Interviewer: The target is a domain of rodent SH3 and multiple ankyrin repeat domains protein 3: GPGSEFDTRHETREDRTKRLFRHYTVGSYDSLTSHSDYVIDDKVAILQKRDHEGFGFVLRGAKAETPIEEFTPTPAFPALQYLESVDVEGVAWRAGLRTGDFLIEVNGVNVVKVGHKQVVGLIRQGGNRLVMKVVSVTR

The starting design is a 68-residue minibinder: MIIDGKEVTIRVFPLVSDSDDDNEENTKQLLQLSITDPKGKKTVYSVLLMNKKQAKKFIKELMDILLD

This is the structural model for those sequences.
Amino acid sequence: GPGSEFDTRHETREDRTKRLFRHYTVGSYDSLTSHSDYVIDDKVAILQKRDHEGFGFVLRGAKAETPIEEFTPTPAFPALQYLESVDVEGVAWRAGLRTGDFLIEVNGVNVVKVGHKQVVGLIRQGGNRLVMKVVSVTR
Amino acid sequence: MIIDGKEVTIRVFPLVSDSDDDNEENTKQLLQLSITDPKGKKTVYSVLLMNKKQAKKFIKELMDILLD
Repeated sequence: GPGSEFDTRHETREDRTKRLFRHYTVGSYDSLTSHSDYVIDDKVAILQKRDHEGFGFVLRGAKAETPIEEFTPTPAFPALQYLESVDVEGVAWRAGLRTGDFLIEVNGVNVVKVGHKQVVGLIRQGGNRLVMKVVSVTR
Repeated sequence: MIIDGKEVTIRVFPLVSDSDDDNEENTKQLLQLSITDPKGKKTVYSVLLMNKKQAKKFIKELMDILLD
């Protein structure tokens, strides 16, 4: 038959491991996504602002009062908090952040399943400095 | 719940922003639908962002279908 069996046999161990992780994730969403894979791009942004300015983004996300522990990350919505907007040429924009980016870590703390107020508090604790790990998801 | 031998769940998460002006058009709700096959090996998720009115109507329509 055509090469799907032979193609899988030519995979490296690293490629097989990546496919196995994808299989678990794909098994979680594949039959409802019609034709497309999501492109997920991890980014780390280091923001430094002055006292008189903001970081230049609007954060939106779920409140802790909802059953956020029942949230399951998906490729289309990988975390509870995301950047609803990013000011063009603002601090966050210059650091590489874009509208729609989902927050994975704030100042080293995982925030994938963390409520909105707590994440705002984590951002405020850093004052004029903010380090975020985010993912950008495109289809 | 069980539909056609599959486990189906729906979760709704209201999404807030510090800069919302709090009218109905600016509210957002995350709806997460999951479907798990009978063996429990595969779960499929679908997610939608809707305003509050749309999310309530969507959940009601799904519940009418899924619970009957």

Where do they meet?

Designer: The binder's second strand runs along the target's Arg60, Gly61 and Ala62, while its third and fourth strands reach the target's loop around Thr72 and Phe77. All structures and binding changes here are computed, with nothing measured at the bench. Each design is compared with the reference, the best one so far.

Interviewer: I'm curious whether Arg11Leu, Val16Tyr, Leu30Lys and Leu49Arg together hold the target more firmly.

Designer: No, less firmly, by prediction. In the reference, the binder's Arg11 forms a salt bridge with the target's Glu70, Val16 pairs backbones with the target's Gly61, and Leu30 and Leu49 rest on the target's Phe77. The edited binder has no reliable placement. Putting charges beside that ring may be costly, but no single edit can be blamed.

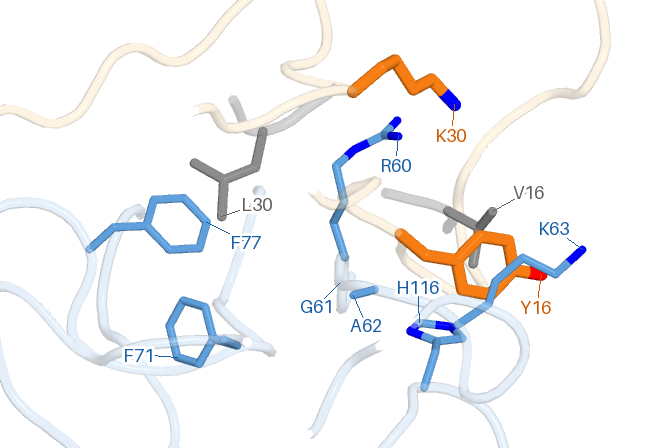
Val16Tyr and Leu30Lys on the earlier pose, with old side chains gray, new ones orange, and target residues including Gly61, Lys63 and Phe77 blue. Throughout, dashed lines are the polar contacts of just the one model drawn; the text goes by what most predictions agree on, which may be fewer bonds.

Interviewer: Does Val16Gln leave affinity intact?

Designer: Yes, predicted affinity is intact. Like valine, glutamine hydrogen-bonds to the target's Gly61 backbone and lies against its Lys63 and His116. Backbone pairing needs no particular side chain, which probably explains the tolerance.

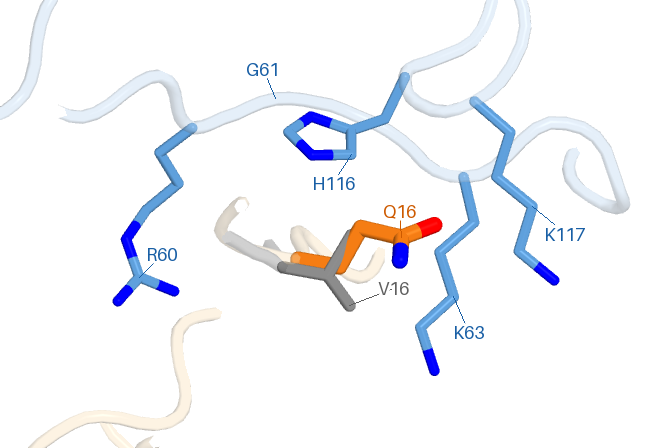
Val16Gln beside the target's Gly61, Lys63 and His116.

Interviewer: True or false: Asp20Tyr, Gln32Trp, Thr43Gln and Tyr45Gln together change binding very little.

Designer: True, as modelled, though the pose shifts. Binder position 20 gives up its salt bridge to the target's Arg60, and position 32 trades a hydrogen bond to the target's Thr72 for packing on Phe71 and Thr72. The new glutamines pair backbones with the target's Ser31 and Tyr29. Gains and losses may cancel.

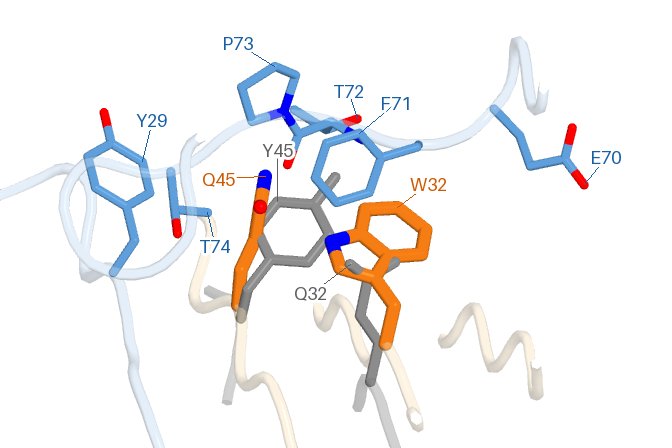
Tyr45Gln and Gln32Trp near the target's Tyr29, Phe71 and Thr72, with the old binder on the new pose.

Interviewer: What consequence does Arg11Lys have?

Designer: Essentially none for predicted binding. Lysine still leans on the target's Glu70, with a hydrogen bond to its backbone replacing the salt bridge. That ion pair seems dispensable. The starting design remains the reference.

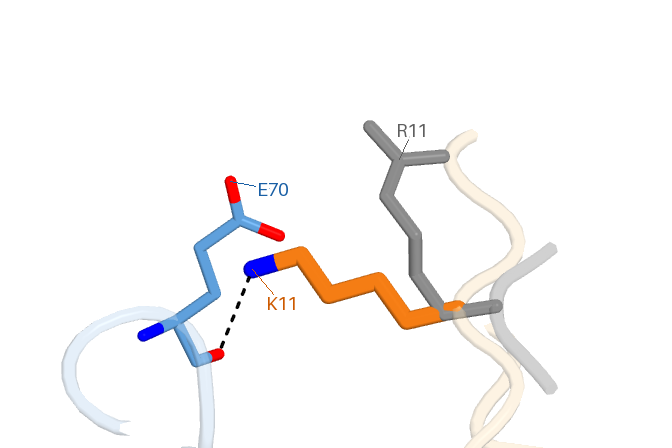
Arg11Lys beside the target's Glu70, with the old binder on the new pose.

Interviewer: Does Ala55Leu give a firmer hold?

Designer: Yes, it is predicted to. Neither side chain at this binder helix position makes lasting contact with the target. The pose shifts, and the binder's Lys42 gains a salt bridge to the target's Asp30 and packing on its Leu32. Any benefit is presumably indirect. This becomes the reference.

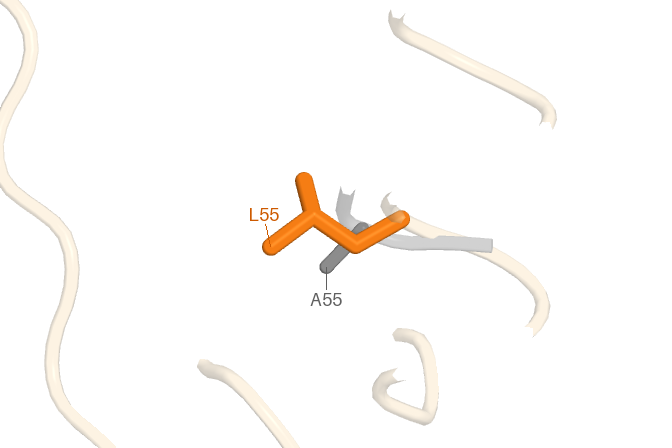
Ala55Leu, with the old binder on the new pose and no target residue close enough to draw.

Interviewer: Is affinity intact after Phe13Leu, Lys57Asn, Phe58Leu and Asp68Gly?

Designer: No, predicted affinity drops sharply. In the reference, the binder's Phe13 meets the target's Phe71, and Phe58 covers the target's Leu20, Phe21 and Tyr24. The binder's Lys57 only grazes that tyrosine, while Asp68 engages the target's Arg13 and Arg16. Afterwards, no dependable pose emerges. Losing two aromatic rings and a charge could explain it, though their shares are unknown.

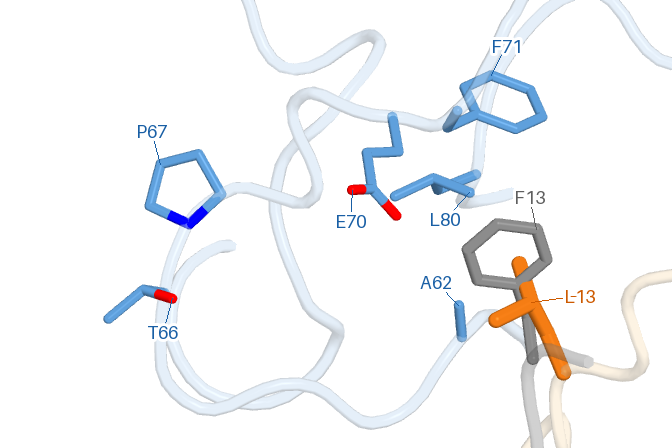
Phe13Leu near the target's Pro67, Glu70 and Phe71.

Interviewer: True or false: Ser19Met makes little difference.

Designer: True, in the prediction. The binder's loop serine just brushes the target's Val58 and Glu84. Methionine settles against Val58, but that extra nonpolar contact appears to add little, and the edit isn't kept.

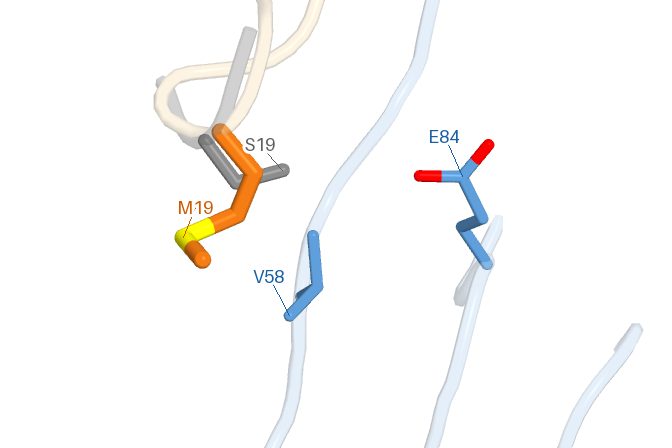
Ser19Met near the target's Val58 and Glu84.

Interviewer: What does Tyr45Asp do to binding?

Designer: Predicted binding weakens. In this reference, the binder's Tyr45 pairs backbones with the target's Tyr29 and lies against Tyr29, Thr72 and Thr74. Aspartate hardly reaches them, and the binder's Lys42 loses its salt bridge to the target's Asp30. Glutamine kept such packing earlier, amid other edits, so aspartate's short reach or its charge may be the trouble.

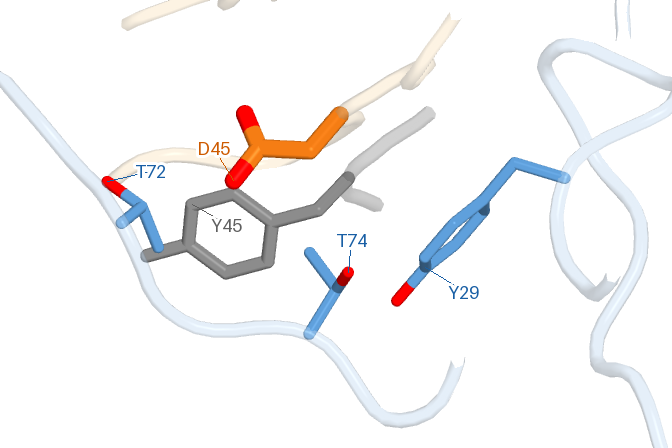
Tyr45Asp near the target's Tyr29, Thr72 and Thr74.

Interviewer: Would you say Asp68Ala holds the target more firmly than the reference does?

Designer: No, the computed hold is looser. The binder's terminal aspartate makes a salt bridge with the target's Arg16 and a backbone hydrogen bond to its Arg13. Alanine keeps neither, which suggests that an acidic side chain secures the binder's end against this basic helix.

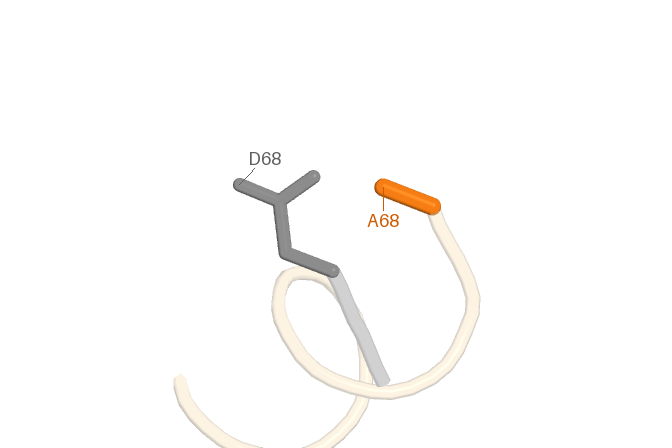
Asp68Ala, with the old binder on the new pose and no target residue close enough to draw.

Interviewer: Does Tyr45Phe leave affinity intact?

Designer: No, predicted affinity actually increases, and by a lot. The ring leaves the target's Tyr29, Thr72 and Thr74 for its helix residues Lys18 and Phe21. Without the hydroxyl, it plausibly suits that neighbouring ring and the lysine's hydrocarbon stem better. The binder's Ile3 and Asp4 also gain contact with the target's Arg13, the latter through a salt bridge, although the binder's Lys42 parts from the target's Asp30. This is the new reference.

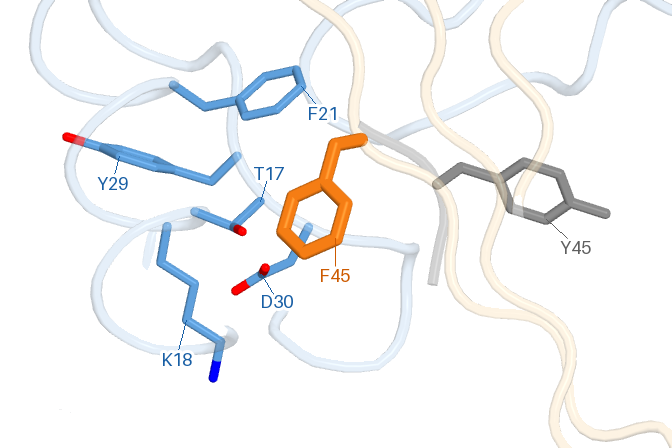
Tyr45Phe near the target's Lys18, Phe21 and Tyr29, with the old binder on the new pose.

Interviewer: True or false: Asp4Leu barely changes binding.

Designer: False; modelled binding deteriorates greatly. Leucine cannot form aspartate's salt bridge to the target's Arg13 and finds no lasting partner. The binder's Ile3 leaves that arginine too, and its Leu31 comes off the target's Phe21. The charge pair may help seat the binder along the whole helix.

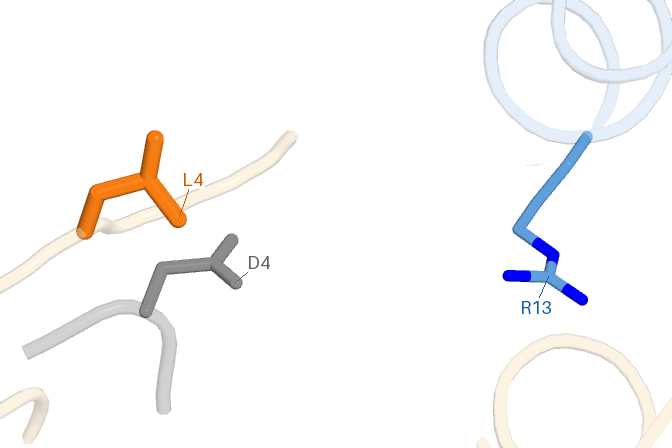
Asp4Leu near the target's Arg13.

Interviewer: What follows from Asp21Glu, Thr27Trp, Lys42Arg and Glu61Lys together?

Designer: Binding is predicted to strengthen. Binder position 21 stays out of contact, while tryptophan at 27 newly reaches the target's Lys63. Arginine at 42 hydrogen-bonds to and rests on the target's Thr72, which lysine only skimmed. Lysine at 61 keeps glutamate's contact with the target's Leu20 and hydrogen bond to its Tyr24, but no longer packs against that ring. The credit can't be divided from this design, and all four enter the reference.

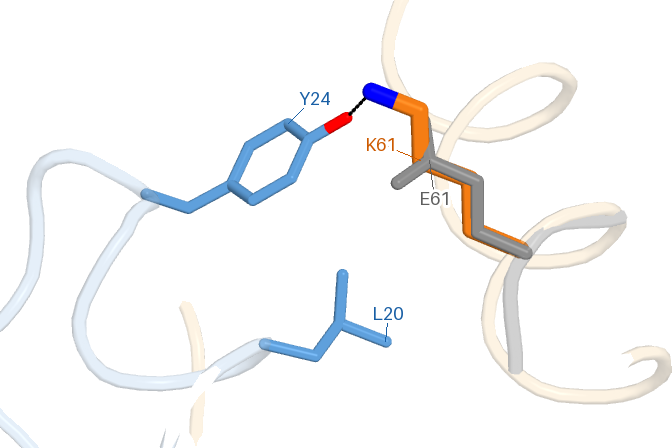
Glu61Lys beside the target's Leu20 and Tyr24.

Interviewer: Does the reversal Arg42Lys tighten the hold?

Designer: No, the predicted hold is about as firm. Lysine loses the hydrogen bond and most of the contact with the target's Thr72, while the binder's Pro14 gains backbone pairing with the target's Lys63. Arginine therefore seems unnecessary for the preceding gain, though it stays in the reference.

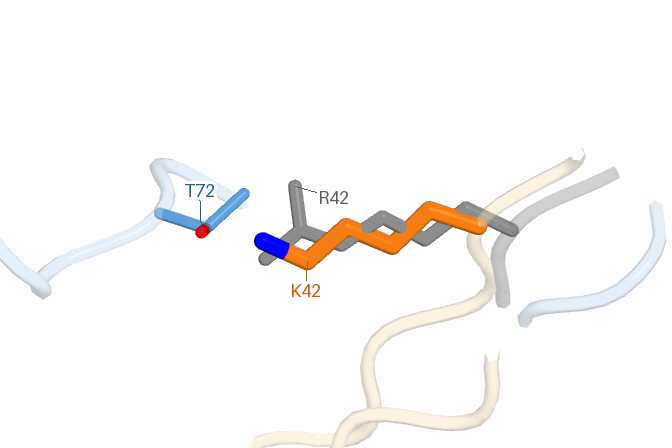
Arg42Lys near the target's Thr72.

Interviewer: Does affinity survive Lys28Leu intact?

Designer: No, computed affinity falls steeply. The binder's Lys28 sits close to the target's like-charged Arg60, but also forms a salt bridge with its Glu84. Leucine touches the target's Arg60 and Leu20 and cannot make that bridge. The pose shifts, and the binder's Ile3 and Asp4 lose the target's Arg13. The bridge apparently matters more than the nearby repulsion.

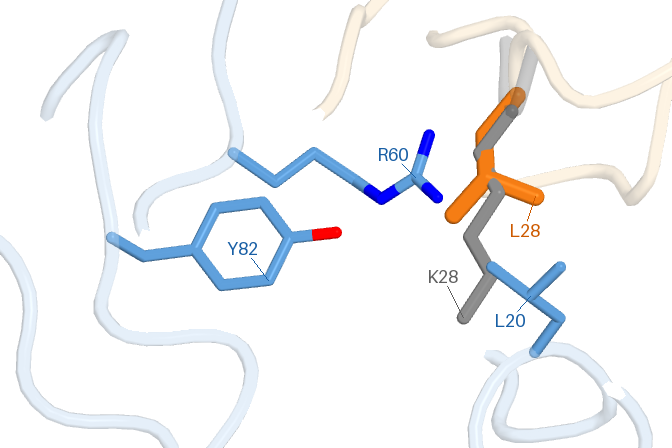
Lys28Leu near the target's Leu20, Arg60 and Tyr82, with the old binder on the new pose.

Interviewer: True or false: Val44Ile has little effect on binding.

Designer: True, as predicted. Both side chains are branched and nonpolar, and both lie against the target's Thr72 and Thr74. The added carbon seems to fit without helping, so valine stays.

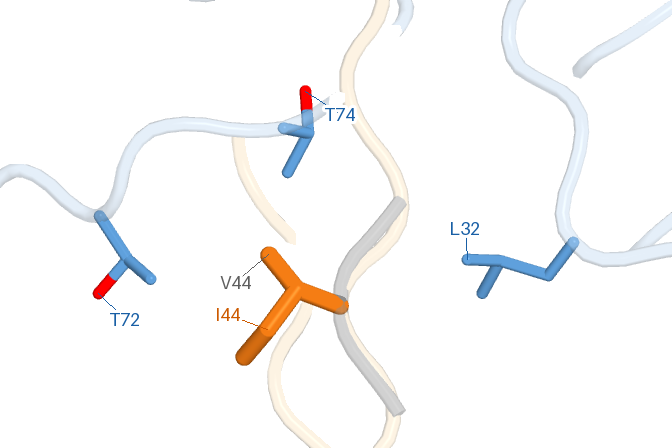
Val44Ile near the target's Leu32, Thr72 and Thr74.

Interviewer: What consequence does Ser46Pro have?

Designer: Predicted binding is about unchanged. Serine's hydrogen bond to the target's Thr74 gives way to proline packing on the target's Leu32, Thr74 and Phe77. The binder's Phe45 also leaves the target's Lys18. The exchanges may balance, and serine stays.

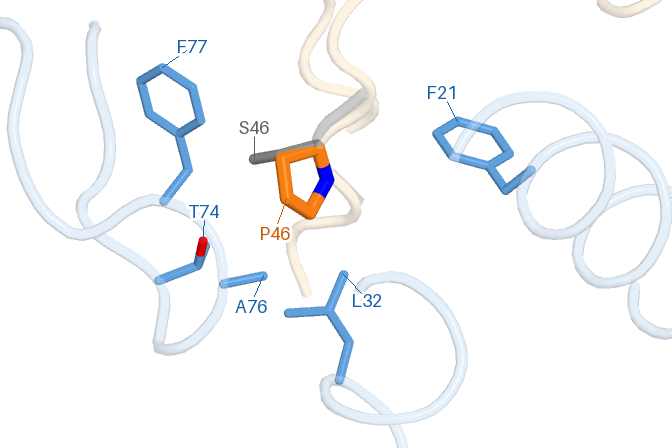
Ser46Pro near the target's Leu32, Thr74 and Phe77.

Interviewer: Which design comes out best overall?

Designer: The one carrying Asp21Glu, Thr27Trp, Lys42Arg, Tyr45Phe, Ala55Leu and Glu61Lys. Its interface is confidently modelled, and it is predicted to bind far better than the start: MIIDGKEVTIRVFPLVSDSDEDNEENWKQLLQLSITDPKGKRTVFSVLLMNKKQLKKFIKKLMDILLD

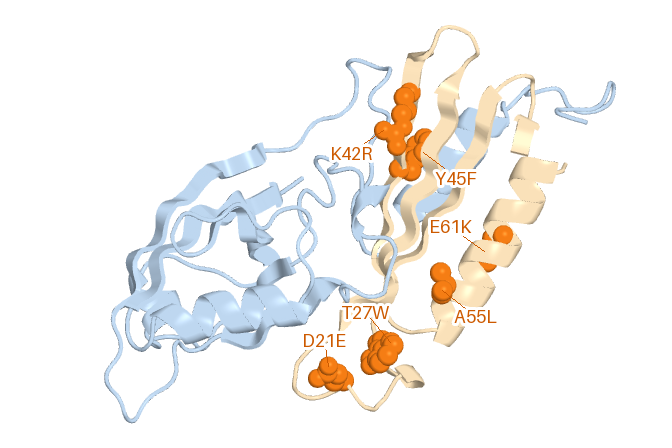
The whole final complex, with the target pale blue, the binder pale orange, and side chains that differ from the start as orange spheres.

Interviewer: So what does this target want from a binder?

Designer: The predictions favor nonpolar cover for the target's helix around Leu20, Phe21 and Tyr24. Phenylalanine at binder position 45 has the clearest support, alongside the binder's Leu31, Leu33 and Phe58. They also favor three charge pairs, from the binder's Asp4, Asp68 and Lys28 to the target's Arg13, Arg16 and Glu84, respectively. Leucine at binder position 55 seems to help indirectly.

The favored pose pairs the backbone of binder position 16 with the target's Gly61 and sets the binder's Phe13 and Leu30 against the target's Phe71, though neither of those two was edited alone. Binder positions 11, 16, 19, 42, 44 and 46 tolerate the single edits tried. Avoid aspartate at binder position 45, and avoid trading those three charges for nonpolar side chains, even where a like charge sits nearby.